# Fitting a nanobody to a PqqD family protein

How do you hold on to a surface where greasy side chains sit among charged ones, beside an exposed stretch of backbone? A binder has to cover the grease, accommodate the charges and find partners for the backbone, all at once. That is the problem posed by our target, a PqqD family protein from a Candidatus Helarchaeota archaeon.

Here is the target sequence: MIIEDYALKPSHLGEKVGLNAAERTIFLKNEDGNVSEVLPLVYILWRKANGVNSLEDIIEYTIQRTQKKRDFVVKIVTDVFSNLKENKLIDI

And here is our starting binder, a nanobody: QVQLQESGGGLVQAGGSLRLSCAGSGRLIGIFAMAWFRQAPGKEREFVSSISRVDGSTVYRDSVKGRFTIARDNAANAVYLQMNSLKPEDTAVYYCAAILLEGRFAYWGQGTQVTVSS

In silico complex, binder last:
Amino acid sequence: MIIEDYALKPSHLGEKVGLNAAERTIFLKNEDGNVSEVLPLVYILWRKANGVNSLEDIIEYTIQRTQKKRDFVVKIVTDVFSNLKENKLIDI
Amino acid sequence: QVQLQESGGGLVQAGGSLRLSCAGSGRLIGIFAMAWFRQAPGKEREFVSSISRVDGSTVYRDSVKGRFTIARDNAANAVYLQMNSLKPEDTAVYYCAAILLEGRFAYWGQGTQVTVSS
């Protein structure tokens, strides 16, 4: 899936159900009961998808947090949200 | 838990070909790229090639450019290394690893032996 409309306002689905402290990962469960393991930046972006923040807002946040170039951040954010959608963890 | 597994190694004559496979990244979200490393006896582990999960861009060690090709199968969640025109200097244990969004290498596989005879 290719995400090209950055005015979209995604909403996260599912819930945090635990973490793996040794690997520094977070477990997110979707509404079907399937559990995904996500890295901390992915968890933060998932939380930022609150139905109010646009993808553009989330991209700008990620630029400020990572200090990476916009072109790189756009690829990361869109890839992350495509994976979250595939795992039914985001409504976009 | 992510558990990477390499396969496809073996013994081959110089000038021959092998295809290595790496699978088992699971559904961990946050992997930026997949990479191949190799380690010959008594030497340090060295980078061979990588492919970005994000845009498919590839990087190769200079000594393998034009001979090795890295590819990703998104549906199979697997990464391949096609190795052509093999030389005795390519003899090593080949490892795959994930490159995380923050740039660390993680989830190293157990390795697969490649031996290139004269």

Every structure and binding outcome you will meet is a computational estimate, and none has been measured. Residues are numbered sequentially along each chain, with no antibody scheme.

At the outset, the binder's Ile29, in CDR1, makes backbone hydrogen bonds with target Glu37 and Leu39, where a strand runs into a loop. CDR2 lies against the helix carrying target Lys75 and Asp79, while CDR3 reaches target Leu39, Leu41 and Ile76. Substitutions are always in the binder, and each variant is built on, and compared with, the best design so far.

## The helix face

We begin with Arg27 to Ile, in CDR1, and Val54 to Arg, in CDR2. Arg27 only grazes target Glu37 and Asn87, while Val54 rests on Lys75 and Asp79. If I had to sum up the prediction in a word, it'd be "worse". No reliable pose emerges. A long cation might sit badly beside target Lys75, but either substitution could be responsible.

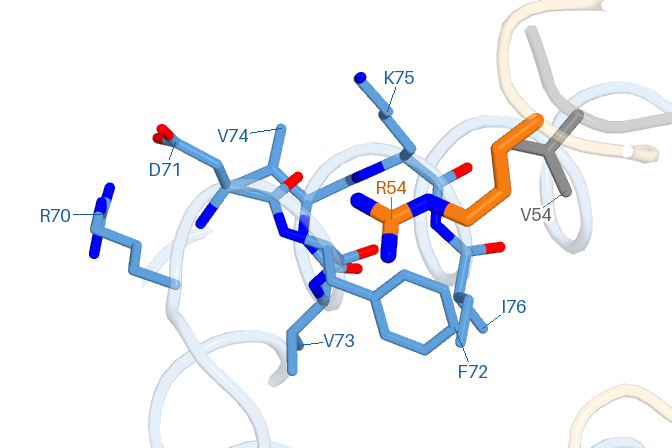
Val54 to Arg, laid onto the earlier pose near target Phe72, Lys75 and Ile76, with the old side chain gray, the new one orange and target residues blue. Here and below, any dashes link polar atoms that lie close in one sampled model; the discussion ignores those that don't recur across predictions.

Now take Val54 to Ile alone, at that same contact with target Lys75 and Asp79. Under this substitution, predicted affinity moves upward, and we keep it. Ile54 lies against Asp79, and later models show it reaching Lys75 and Ile76 too. Its extra carbon may fill the space better, though this model shows no added contact.

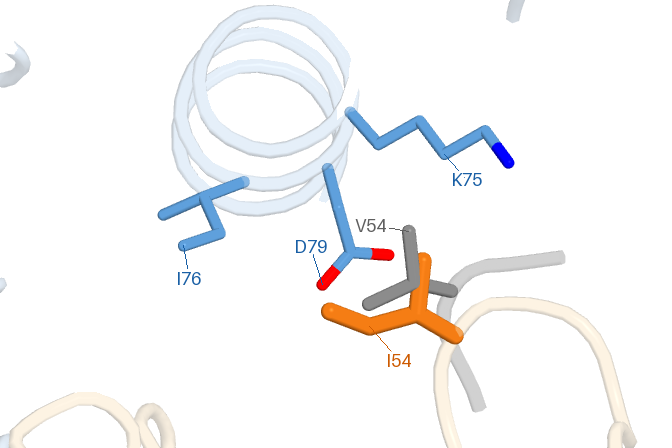
Val54 to Ile, with target Lys75, Ile76 and Asp79.

Next is Phe32 to Arg, in CDR1, where the ring leans on target Phe72. In silico, this should lower affinity for the target. The binder finds no convincing placement, plausibly because a charged group is a poor replacement for a ring against nonpolar surface.

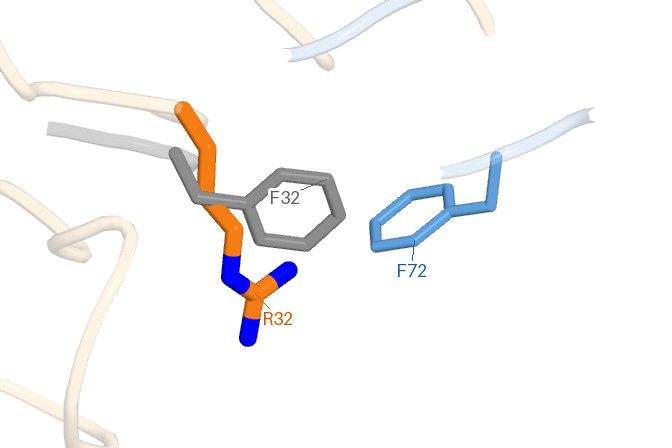
Phe32 to Arg, with target Phe72.

## The strand edge

Consider Leu28 to Ile with Arg104 to Thr. Leu28, in CDR1, covers target Thr25, Glu37, Val38 and Leu39, while Arg104, in CDR3, has no consistent partner. This variant should bind about as avidly as the best design so far, so we set it aside. Ile28 retains Glu37 and Leu39, and Thr104 stays unengaged. Apparently a similar aliphatic side chain can serve at 28.

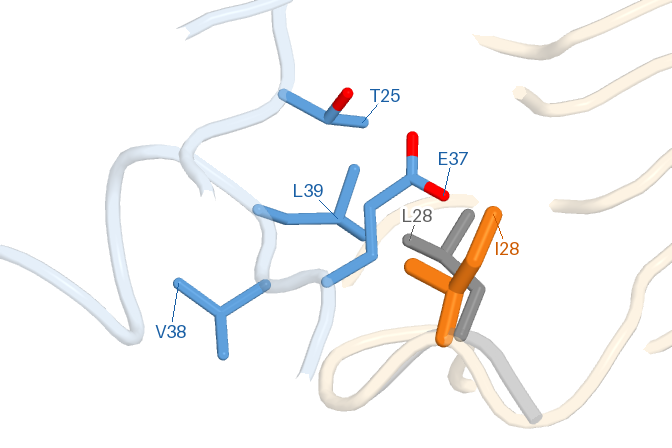
Leu28 to Ile, with target Thr25, Glu37, Val38 and Leu39.

The binder is next altered by Leu28 to Trp and Phe32 to Val, at the contacts with the target's strand and Phe72 respectively. Its predicted grip is greatly loosened. The pose becomes uncertain. Tryptophan may crowd the strand, and valine may fall short of Phe72, but we cannot separate the two.

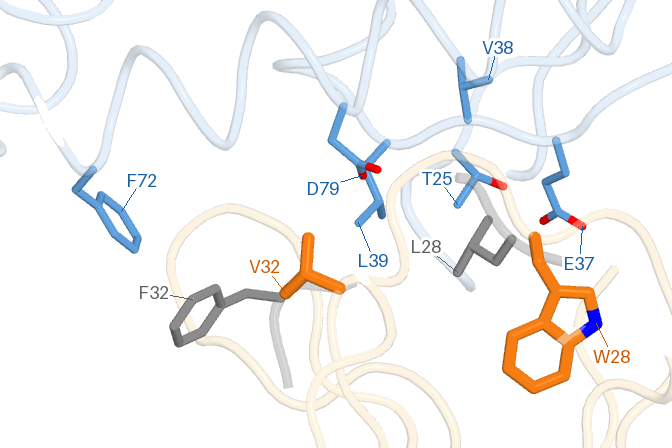
Leu28 to Trp and Phe32 to Val, with target Thr25, Glu37, Val38, Leu39, Phe72 and Asp79.

What about Leu28 to Pro, alone, at the same strand contact? In a word, or rather two, the prediction is "much worse". There is no trustworthy pose. Proline restricts the backbone, and could distort the neighbouring Ile29 just where it hydrogen-bonds to the target.

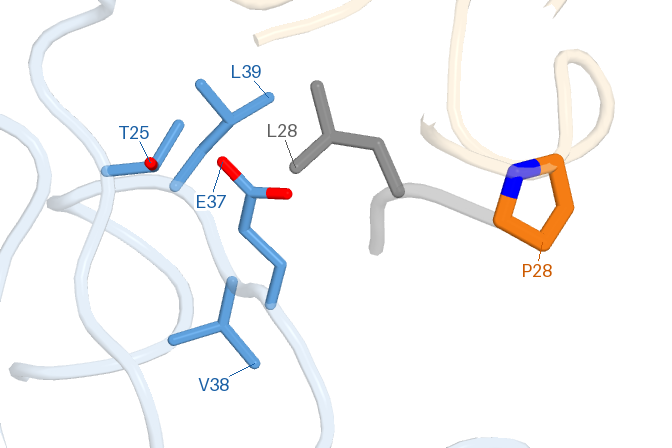
Leu28 to Pro, laid onto the earlier pose beside target Thr25, Glu37, Val38 and Leu39.

We return to Leu28 to Ile on the strand, now with Leu100 to Ser, at a CDR3 position resting on target Leu39. Under this pair, computed affinity rises, and both go forward. Ile28 holds Glu37 and Leu39, while Ser100 merely brushes Leu39. Elsewhere, binder Phe32 gains target Ile76, and binder Leu101 gains Thr66 and Phe72. Perhaps the smaller serine lets the loops settle against the helices, although it is never tested alone.

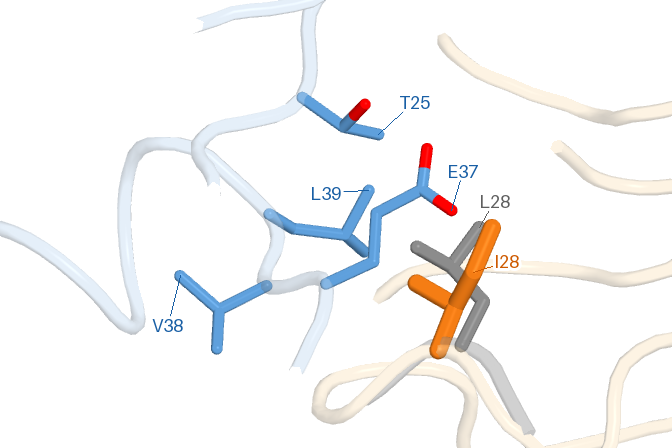
Leu28 to Ile, with target Thr25, Glu37, Val38 and Leu39.

## Across the helices and strands

Here come Ile54 to Phe and Phe105 to Trp. Ile54 spans target Lys75, Ile76 and Asp79, and Phe105, in CDR3, touches Arg24. In silico, the pair should reduce affinity. Phe54 keeps Ile76 and Asp79 but loses Lys75, and Trp105 has no lasting contact. Either larger side chain may be an awkward fit.

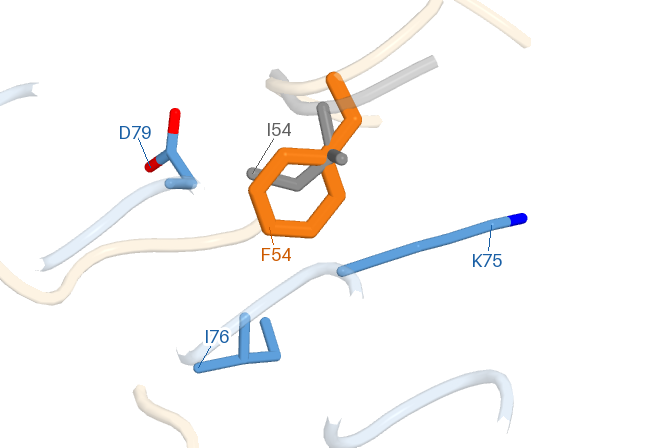
Ile54 to Phe, with target Lys75, Ile76 and Asp79.

Now we pair Ile28 to Leu with Phe105 to Pro. The old residues touch target Glu37 and Leu39, and Arg24, respectively. This variant should bind less avidly than the best design so far. Leu28 regains Val38, but Pro105 leaves Arg24, and binder Leu101 loses Thr66 and Phe72. Since leucine served at 28 earlier, I suspect proline reshapes CDR3, though that remains an inference.

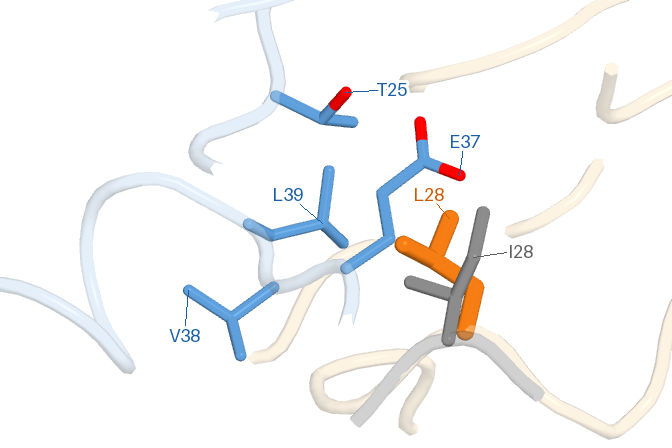
Ile28 to Leu, with target Thr25, Glu37, Val38 and Leu39.

The binder is then altered by Phe32 to Tyr and Arg53 to Leu. Phe32 sits on target Phe72 and Ile76. Arg53, in CDR2, initially hydrogen-bonded to target Asn83 but now has no stable partner. The modelled grip tightens, and we keep both. Tyr32 preserves the ring's contacts and Leu53 makes no steady ones, so the contacts do not explain the gain.

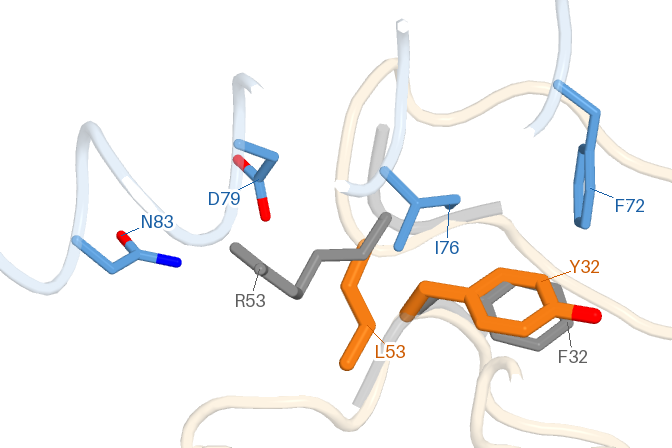
Phe32 to Tyr and Arg53 to Leu, with target Phe72, Ile76, Asp79 and Asn83.

## CDR3 and the rim

Take Gly103 to Arg, at a position with no regular target contact. My one-word summary of the prediction is "better", so it stays. Arg103 lies against target Arg24, despite their like charges. Binder Gln3 picks up target Glu23, while Gln1 loses a backbone hydrogen bond to Glu37. Arginines can stack, and replacing glycine may stiffen the loop, but neither explanation is established.

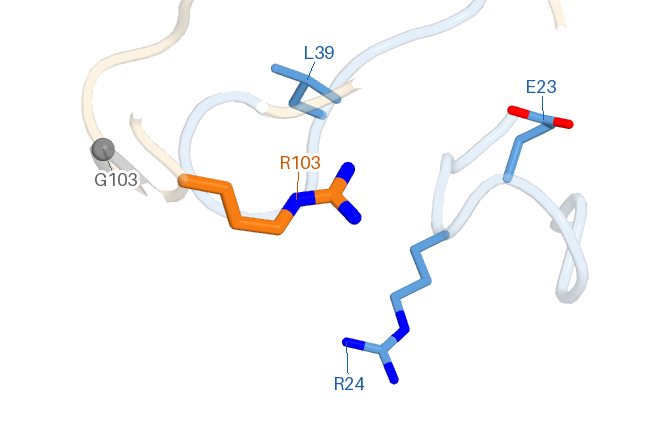
Gly103 to Arg, with target Glu23, Arg24 and Leu39.

Ala106 to Pro changes another CDR3 residue without a steady partner. Under it, predicted affinity hardly moves, and we retain alanine. Pro106 is also unengaged. Binder Gln1 gains a backbone hydrogen bond with target Ala22 and Glu102 reaches Pro40, while binder Ile31 loses Leu39 and Tyr107 loses Glu23. These shifts may simply cancel.

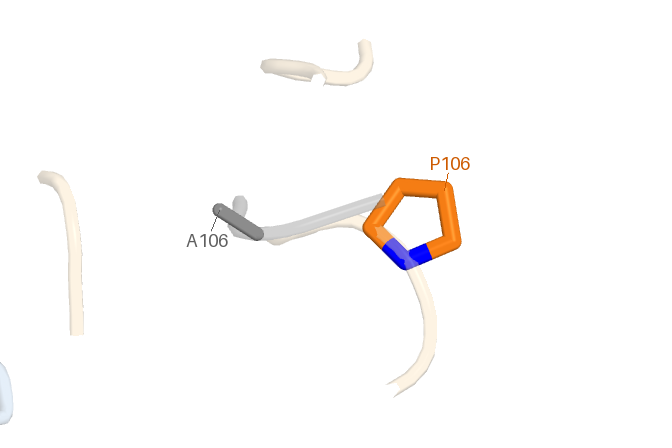
Ala106 to Pro, with no target residue close enough to be drawn.

## Revisiting the strand edge and helix face

Next are Ile28 to Asn and Asp55 to Glu. Ile28 now covers target Thr25 and Glu37 through Leu39, and Asp55, in CDR2, forms a salt bridge with Lys75. In silico, this should lower affinity sharply. No dependable pose remains. Glutamate preserves the charge, so I suspect the polar asparagine on a nonpolar patch, but neither is isolated.

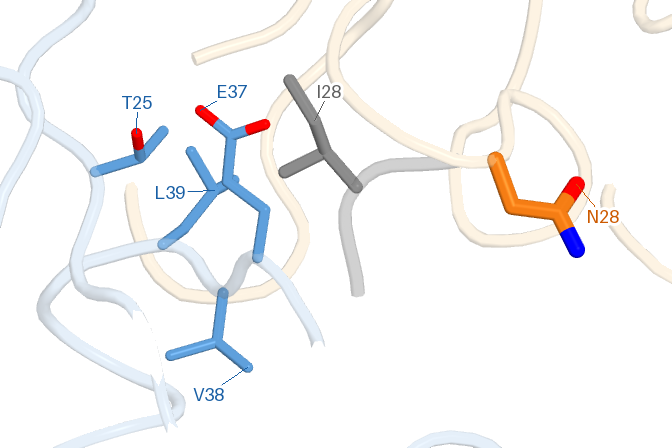
Ile28 to Asn, laid onto the earlier pose beside target Thr25, Glu37, Val38 and Leu39.

Now Ile29 to Glu. Besides its backbone hydrogen bonds, Ile29 nestles against target Val38, Val42 and Asn83. This variant should bind far less avidly than the best design so far. Its placement cannot be predicted with confidence. Burying a carboxylate among valines probably costs too much, and could take the backbone pairing with it.

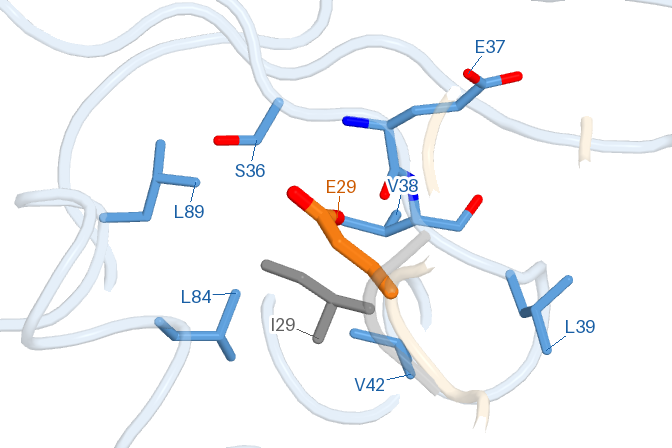
Ile29 to Glu, laid onto the earlier pose near target Glu37, Val38, Leu39, Val42 and Leu84.

## Around target Leu41 and Glu23

The binder is altered by Ile54 to Val and Glu102 to Asp. Ile54 touches target Lys75, Ile76 and Asp79, while Glu102, in CDR3, rests on Leu41. The predicted grip is kept much as it was, and neither is adopted. Val54 loses Ile76, whereas Asp102 stays on Leu41 and adds a hydrogen bond to its backbone. A loss may be offsetting a gain.

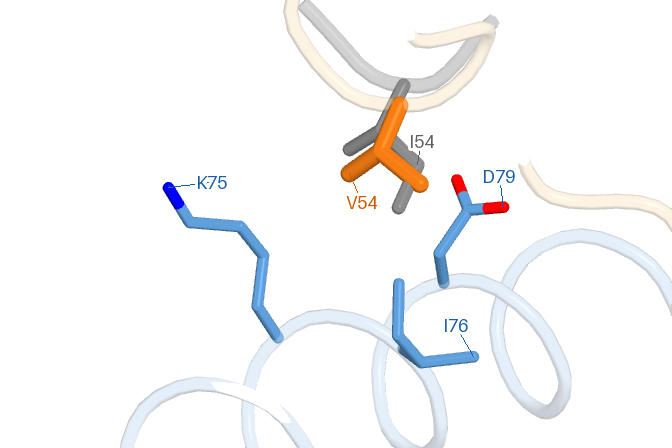
Ile54 to Val, with target Lys75, Ile76 and Asp79.

We try Glu102 to Asp again at target Leu41, now with Ile99 to Tyr, at a CDR3 position lacking steady contact. In a word, the prediction is "better", and both are kept. Asp102 repeats its hydrogen bond and touches Leu39 as well as Leu41, while Tyr99 finds no regular partner. Binder Gln1 and Gln3 gain backbone hydrogen bonds with target Ala22 and Glu23, and Arg27 gains a salt bridge to Glu23. Binder Tyr107 releases Glu23 and Leu39. The shorter acid seems well placed for the backbone, but tyrosine may contribute indirectly.

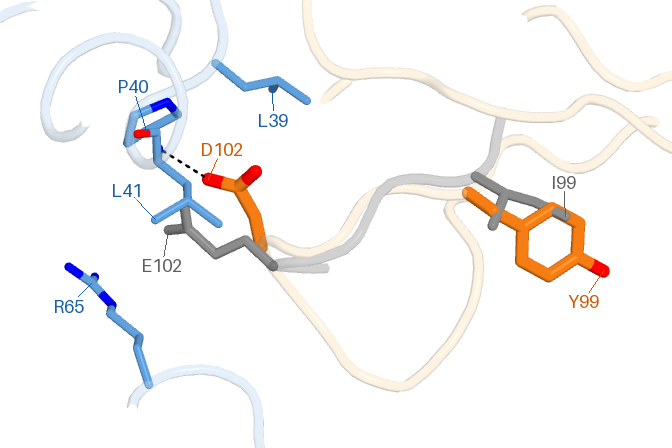
Glu102 to Asp and Ile99 to Tyr, with target Leu39, Pro40, Leu41 and Arg65.

Consider Arg27 to Met with Asp55 to Ser. Arg27 forms salt bridges with target Glu23 and Glu37, while Asp55 no longer has a steady partner. Under this pair, predicted affinity falls steeply. Met27 only skims Glu37, Ser55 is unengaged, and binder Gln1 and Gln3 lose their hold on Ala22 and Glu23. Binder Phe105 gains target Arg24 and Pro40, while Arg103 approaches the like-charged Lys68. Losing the salt bridges is the likeliest cause, though serine is not excluded.

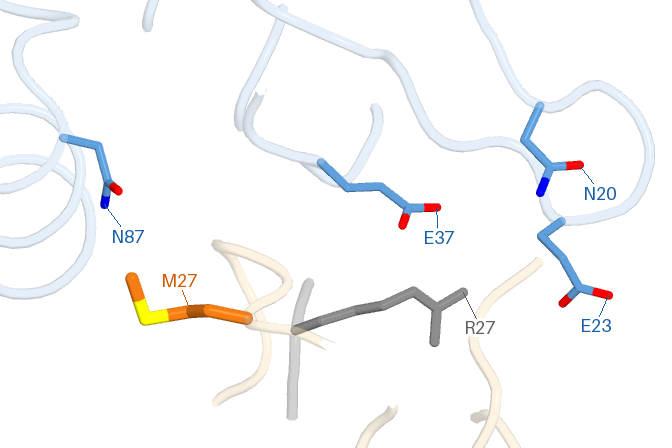
Arg27 to Met, with target Asn20, Glu23, Glu37 and Asn87.

## The whole interface

The best design overall carries Ile28, Tyr32, Leu53, Ile54, Tyr99, Ser100, Asp102 and Arg103. It has a confidently modelled interface and is predicted to bind far better than the start.

Here is its sequence: QVQLQESGGGLVQAGGSLRLSCAGSGRIIGIYAMAWFRQAPGKEREFVSSISLIDGSTVYRDSVKGRFTIARDNAANAVYLQMNSLKPEDTAVYYCAAYSLDRRFAYWGQGTQVTVSS

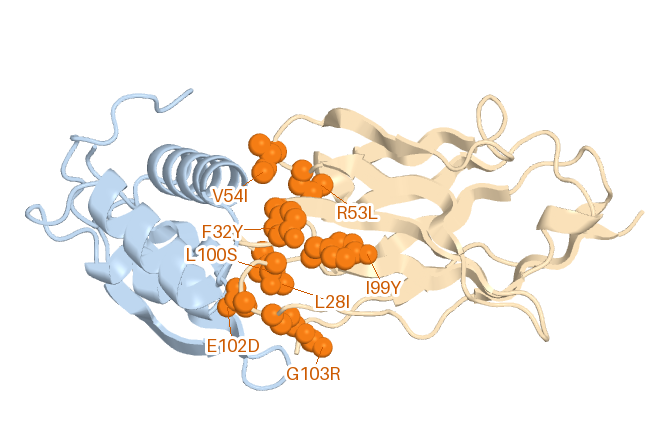
The final complex, with the target pale blue, the binder pale orange and side chains that differ from the start as orange spheres.

So what does this target want? The predictions favor backbone pairing with target Glu37 and Leu39, supported by aliphatic side chains at binder positions 28 and 29. On the helices, they favor an aromatic ring at 32 against target Phe72 and Ile76, isoleucine at 54, and the retained Leu101 against Leu41, Phe72 and Ile76.

Around that core, they favor Arg27 facing target Glu23 and Glu37, and Asp102 at the Leu41 backbone, although neither is tested alone. Arg103 helps in the predictions without keeping a steady contact in the final model.

They disfavor proline at 28, an acid at 29 and arginine at 32. With less certainty, because these came in pairs, they also argue against bulky or polar residues at 28, a small one at 32, large ones at 54, and replacing Arg27 or Phe105.